Q: What surface does this minibinder cover on its target, a 2Fe-2S family ferredoxin from Leptospira?

A: Its helices lie across the target's strands and neighboring loops, covering an aromatic patch and a positively charged one. The structures and outcomes described here all come from computation, with no measured affinities behind them.

Q: Here is the target: MYYKKHVFVCDNVREEGERPSCGRAGSALLIAHMKKRLKELGLKDRIRIQRAGCLDRCELGPVQVSYPEGLWFSIKTEADAEAFIRNYIVSENLDSIADLLLTEEN

And the starting binder: GSVEEEIDRKQDDFMIKTFEKYGLAKAMRKENLKGVKNFIKGLKKEIKKQKLEYVREDAKSFIAYLEEHIERKEQ

In silico complex, binder last:
Amino acid sequence: MYYKKHVFVCDNVREEGERPSCGRAGSALLIAHMKKRLKELGLKDRIRIQRAGCLDRCELGPVQVSYPEGLWFSIKTEADAEAFIRNYIVSENLDSIADLLLTEEN
Amino acid sequence: GSVEEEIDRKQDDFMIKTFEKYGLAKAMRKENLKGVKNFIKGLKKEIKKQKLEYVREDAKSFIAYLEEHIERKEQ
Repeated sequence: MYYKKHVFVCDNVREEGERPSCGRAGSALLIAHMKKRLKELGLKDRIRIQRAGCLDRCELGPVQVSYPEGLWFSIKTEADAEAFIRNYIVSENLDSIADLLLTEEN
Repeated sequence: GSVEEEIDRKQDDFMIKTFEKYGLAKAMRKENLKGVKNFIKGLKKEIKKQKLEYVREDAKSFIAYLEEHIERKEQ
């Protein structure tokens, strides 16, 4: 096991006028930002950021899920992505980004 | 793009197809551990068909973390 975490980021694209999609909400740019930041921090070989297609939560998107924890996040802006990296990836300060976490739907 | 970008693309495309074929997203969201275990079985089948070593190794790394997730939830 080389990676500490696998992060699957929804990048699904639907046509304009259809249901929301993470790709139309800007997930591609957020993926690129996160990969660049992890490389700058020397974490590229420790944290796997992967495209995942549709994660079936696009109305909340852009969404992502991290393993092994199974935690779901909504990352909408570069500031959200930076907070995710700083407080989940680099440190374990999850309370500070509780507003990015998604709960189970009931 | 670069060789690194092409490796990432091939790894990601393999996982995207496998997620869709075996329905992992709903299992993850609903904490359906049987669904996650079924996905692992399907992913192992797809790995056996994959010729590219770096795609297989990436997918095996994820299996290990899915198994860890299951262990944490079954405590």

What does F62D+Y65L do in the binder's helix 4?

A: Computed binding goes up sharply, making this the best design so far. L65 gives up tyrosine's hydrogen bond to the target's Y3 backbone but nestles against target K5, H6, Y67 and P68. D62 leaves target Y67, stays against H6 and F8, and hydrogen-bonds to H6 and Q50. Leucine may fit this surface better, but this pair alone cannot assign credit.

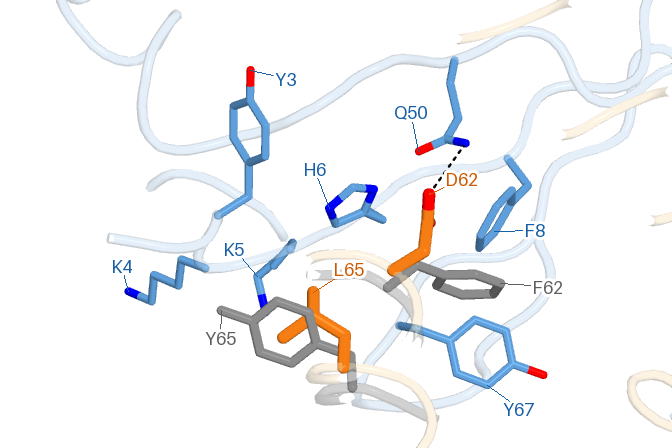
F62D+Y65L near target Y3, H6, F8, Q50 and Y67, with old side chains gray, new ones orange and target residues blue. In every panel, a dashed line is a polar contact in that particular model; the text follows the consensus of the predictions, so the two can differ.

Q: With both carried forward, how does I16E+S61I fare?

A: It is predicted to bind far worse. E16 forms a salt bridge with target R51 but brings its negative charge near target D11. I61 loses serine's hydrogen bonds to the target's H6 and Y3 backbone and finds no lasting contact. Charge repulsion, lost hydrogen bonds or both could be responsible.

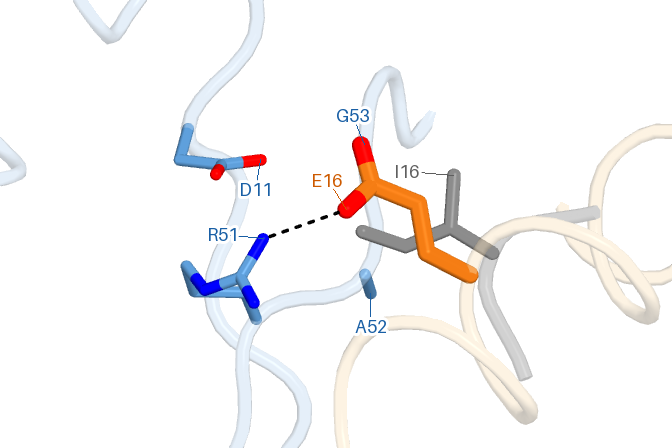
I16E beside target D11, R51, A52 and G53.

Q: What about A25M in helix 2?

A: It underperforms the best design so far in silico. Methionine rests against target L55, as alanine does, and binder R29 gains contact with target W72. These contacts do not explain the decline.

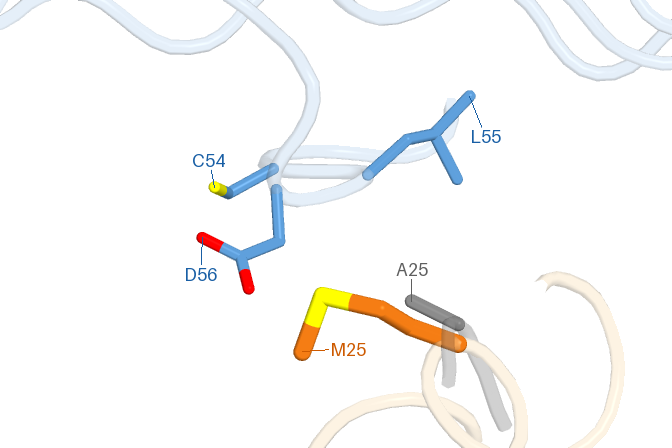
A25M with target C54, L55 and D56.

Q: And E31A, in a binder loop?

A: Predicted binding is reduced. Glutamate only grazes target G70, and alanine has no stable partner. Elsewhere, the hydrogen bond to target Q50 passes from binder D62 to D58, and binder K60 leaves target Y2. The cost may therefore be indirect, through the seating of helix 4.

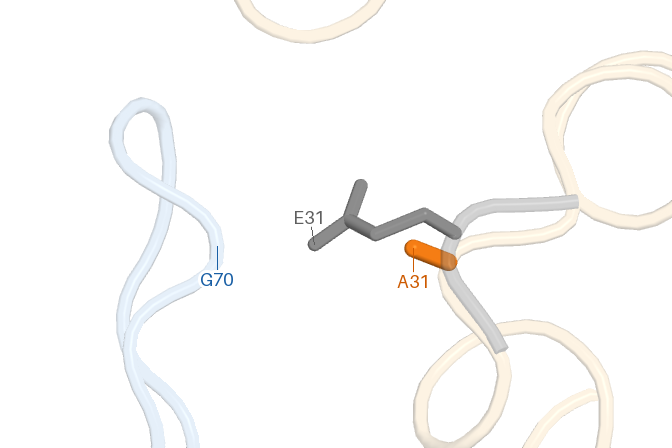
E31A near target G70.

Q: What happens with E57D?

A: Predicted binding is essentially unchanged, and E57 stays. This helix 4 glutamate brushes target Y2, while the shorter aspartate keeps the charge without the contact. So light a touch appears to contribute little.

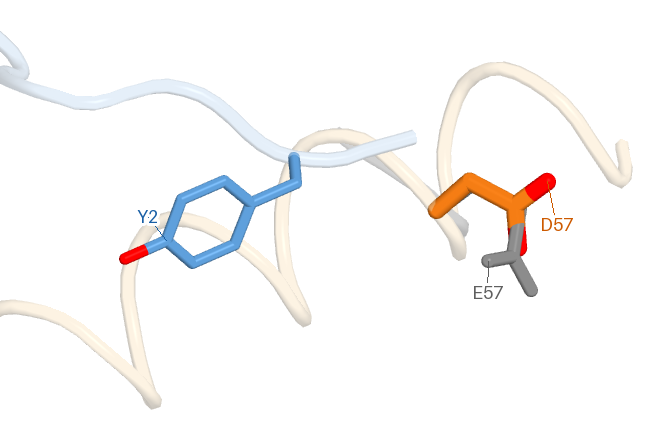
E57D near target Y2.

Q: How does F19Y+K60W compare?

A: Computed binding goes down. In helix 1, Y19 keeps phenylalanine's contact with target F8 but trades target A52 for L55. In helix 4, W60 lies against target Y2, as lysine does. The added hydroxyl may be unwelcome among nonpolar neighbors, though the tryptophan could equally be responsible.

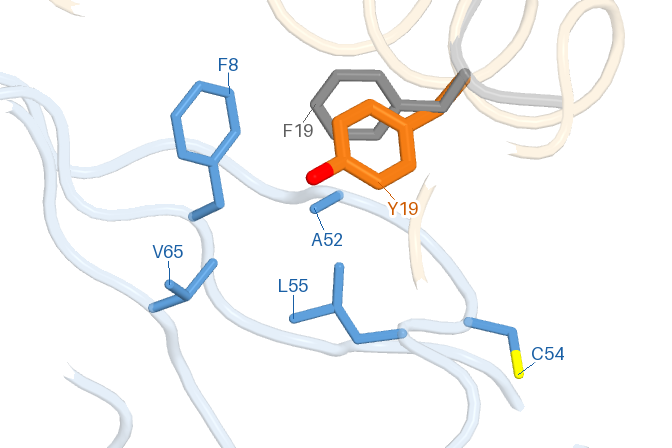
F19Y among target F8, A52, C54, L55 and V65.

Q: What does V36M do in helix 3?

A: It is predicted to strengthen binding and joins F62D+Y65L in the best design so far. Valine has no consistent target contact, whereas the longer methionine just reaches target Y67. It may fill space beside the aromatic patch, though so faint a contact is an incomplete explanation.

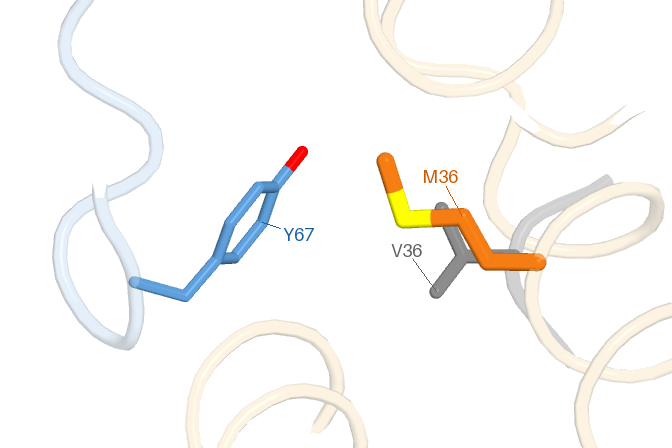
V36M beside target Y67.

Q: On that design, what about L66F?

A: Computed binding holds about level, so L66 remains. Leucine in helix 4 already meets target Y67, and phenylalanine reaches target F8 too. Either hydrophobic side chain seems to suit this spot, with no evident reward for the extra contact.

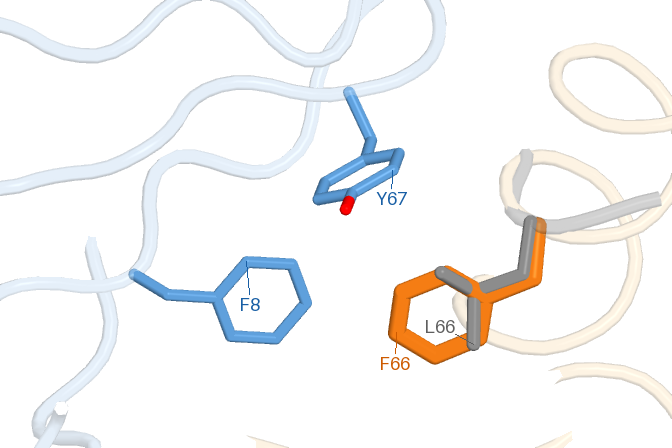
L66F with target F8 and Y67.

Q: And S61W+R72K, in the same helix?

A: The pair is predicted to weaken binding. W61 spreads over target M1, Y2 and Y3 but lacks serine's hydrogen bonds to the target's H6 and Y3 backbone. K72 keeps arginine's charge without its contact with target P68. Bulk may be a poor substitute for a well-placed hydroxyl, although the changes are not separated here.

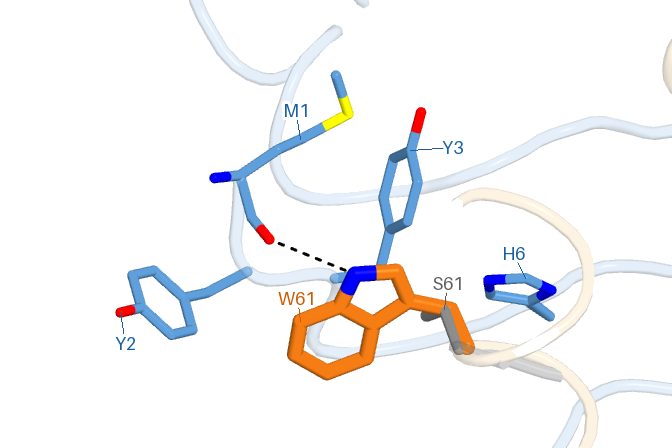
S61W alongside target M1, Y2, Y3 and H6.

Q: How does E4P fare?

A: Predicted binding is about the same, and E4 is retained. Proline gives up glutamate's salt bridges to target K39 and K44. Such pairings at an interface's edge may be worth little in water, and proline is often tolerated near the start of a helix, as here in helix 1.

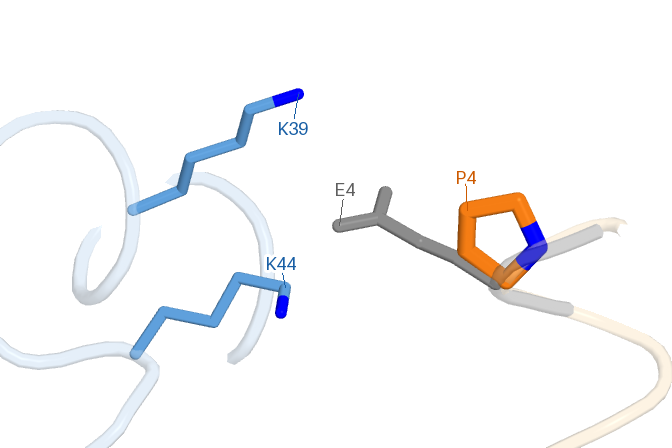
E4P near target K39 and K44.

Q: What about D13E, further along helix 1?

A: It neither outperforms nor underperforms in silico, so D13 stays. Aspartate's salt bridge to target R51 disappears, and glutamate finds no replacement. Binder D12 also pairs with that arginine, which may make the bridge from position 13 dispensable.

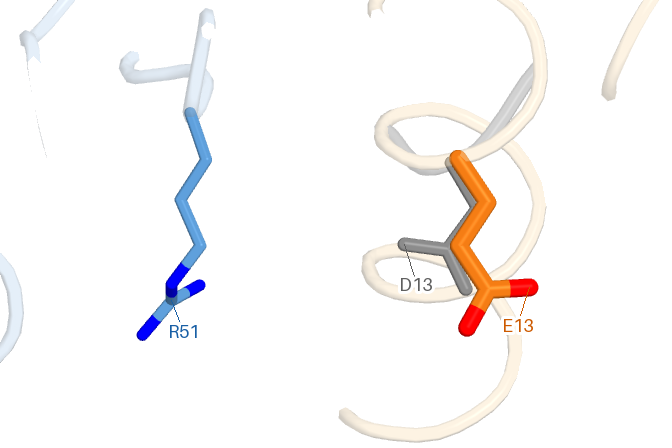
D13E beside target R51.

Q: What follows from H69F?

A: Computed binding hardly moves, and H69 is kept. Late in helix 4, histidine touches target Y67 and P68 and hydrogen-bonds to the P68 backbone. Phenylalanine cannot make that bond but extends over target E69 and G70. The broader contact may offset the lost polar one.

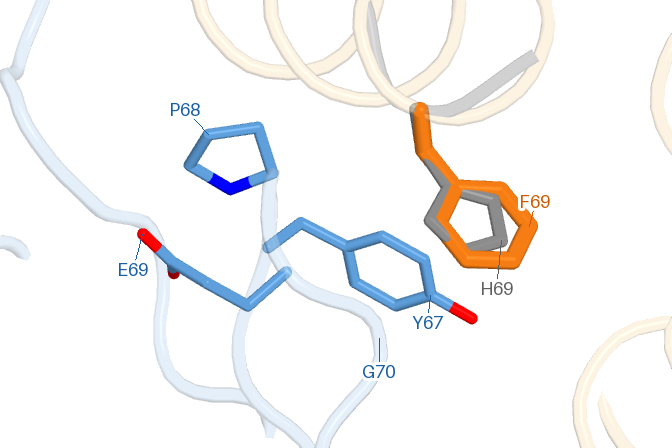
H69F with target Y67, P68, E69 and G70.

Q: And A25Y?

A: Predicted binding is effectively unchanged, leaving alanine in place. Tyrosine keeps the contact with target L55 and adds target D56. Since this large ring is tolerated while methionine is predicted to bind worse, size alone cannot explain the preferences at position 25.

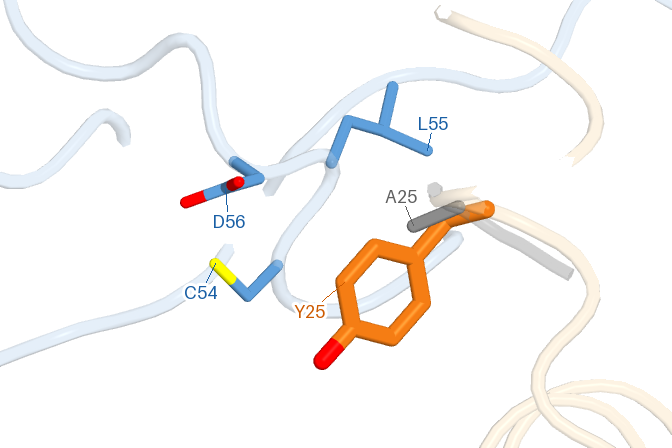
A25Y beside target C54, L55 and D56.

Q: What does D62F do?

A: It outperforms in silico, so the best design so far now carries V36M+Y65L with the original F62. Aspartate's hydrogen bond to target Q50 goes, but the ring lies against target H6, F8 and Y67, and a backbone hydrogen bond links the residue to H6. An aromatic side chain plausibly suits this aromatic patch. That also suggests Y65L drives the gain from F62D+Y65L, although M36 is now present too.

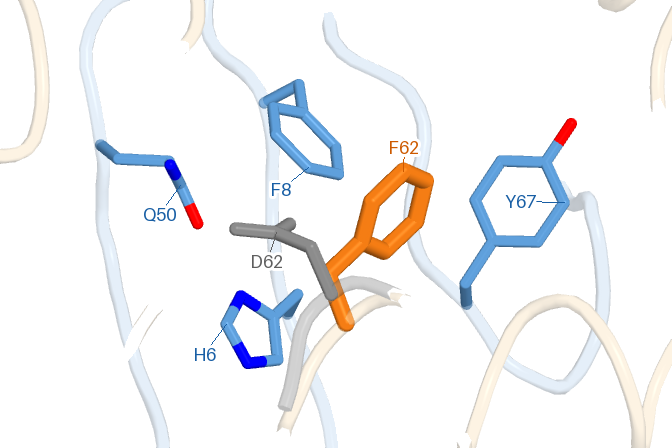
D62F among target H6, F8, Q50 and Y67.

Q: From there, how does S61Q+R72D compare?

A: This design is predicted to bind worse. Q61 touches target Y3 but loses serine's hydrogen bonds and its contacts with target Y2 and H6. Binder F62 also loses its backbone bond to target H6, and D72 does not hold target P68. Glutamine is polar but may be too long here, though either change could contribute.

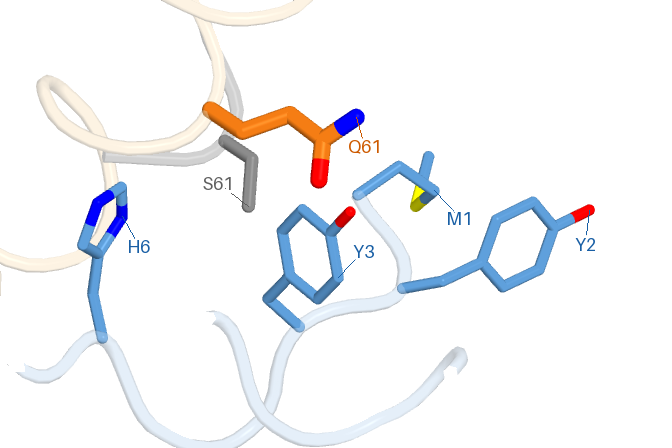
S61Q alongside target M1, Y2, Y3 and H6.

Q: What about D12W in helix 1?

A: Predicted binding is reduced. Aspartate forms salt bridges with target R48 and R51 and a hydrogen bond to the R51 backbone. Tryptophan merely leans on target R51 and A52, while binder D13 and I16 also lose their hold on that arginine. This basic patch appears to favor an acid over a bulky neutral ring.

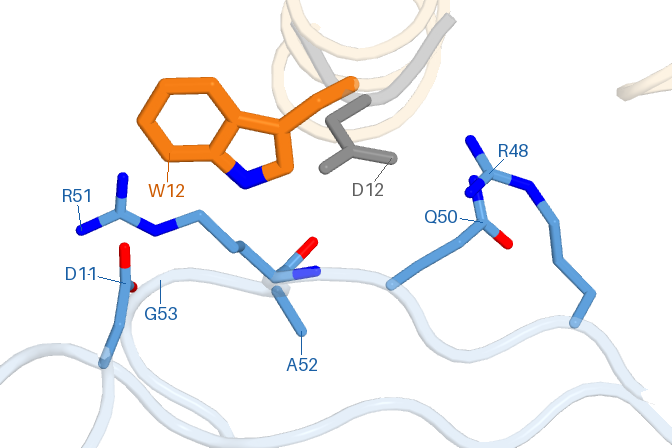
D12W near target R48, Q50, R51 and A52.

Q: And R72E on its own?

A: Computed binding stays much the same, and R72 remains. Glutamate reverses the charge and drops the contact with target P68 at no clear cost. This points toward position 61 as the likelier source of the declines with S61W+R72K and S61Q+R72D, although those designs place different residues at 72.

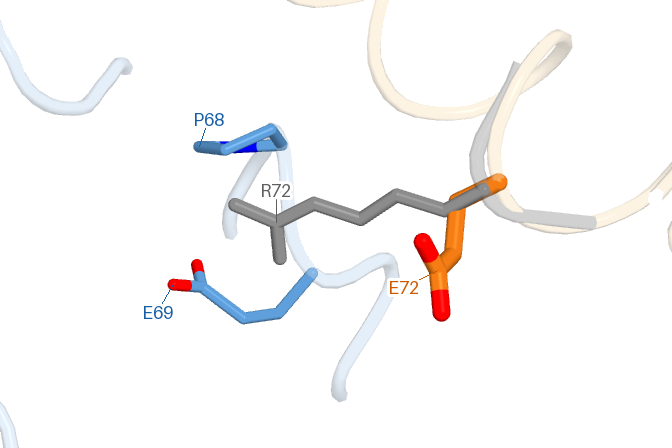
R72E near target P68 and E69.

Q: How does D12E fare?

A: It is predicted to bind about as well, so D12 stays. Glutamate preserves the salt bridge and backbone hydrogen bond to target R51, and pairs with target K35 in place of R48, which binder D8 picks up. Together with D12W, this suggests that charge matters more here than exact length.

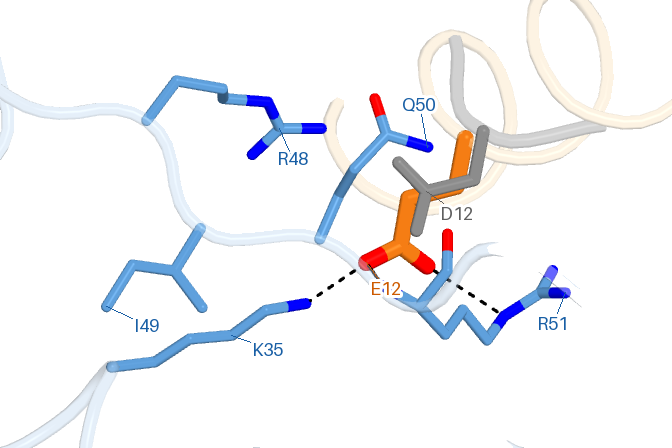
D12E with target K35, R48, Q50 and R51.

Q: Which design comes out best overall?

A: The starting binder with V36M+Y65L, which is predicted to bind far better than the start and has a confidently modelled interface.

Its sequence is: GSVEEEIDRKQDDFMIKTFEKYGLAKAMRKENLKGMKNFIKGLKKEIKKQKLEYVREDAKSFIALLEEHIERKEQ

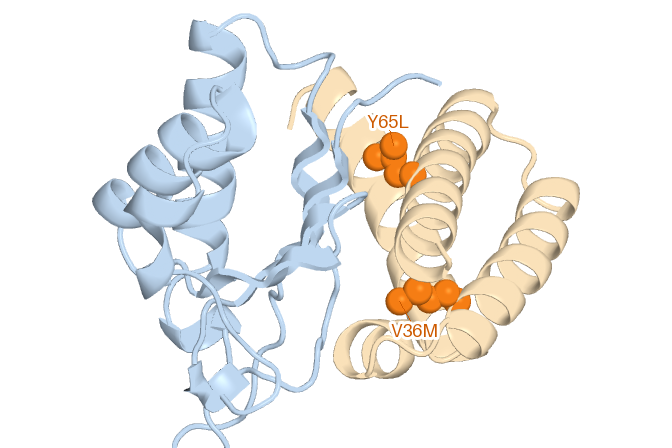
The whole final complex, with the target pale blue, the binder pale orange and the V36M+Y65L side chains as orange spheres.

Q: So what does this target want from a binder?

A: The predictions favor hydrophobic side chains over target H6, F8 and Y67: phenylalanine at binder position 62, probably leucine at 65, and leucine or phenylalanine at 66, with methionine at 36 nearby. They also appear to favor a small hydrogen-bonding serine at 61, facing the target's H6 and Y3 backbone, and an acid at 12, facing target R51.

Binder positions 4, 13, 57, 69 and 72 each tolerate the single change examined, so a visible contact need not be an important one. The predictions argue against tryptophan at 12, methionine at 25 and alanine at 31. With less certainty, because the changes come in pairs, they also discourage larger residues at 61, an acid at 16 near target D11, and F19Y+K60W.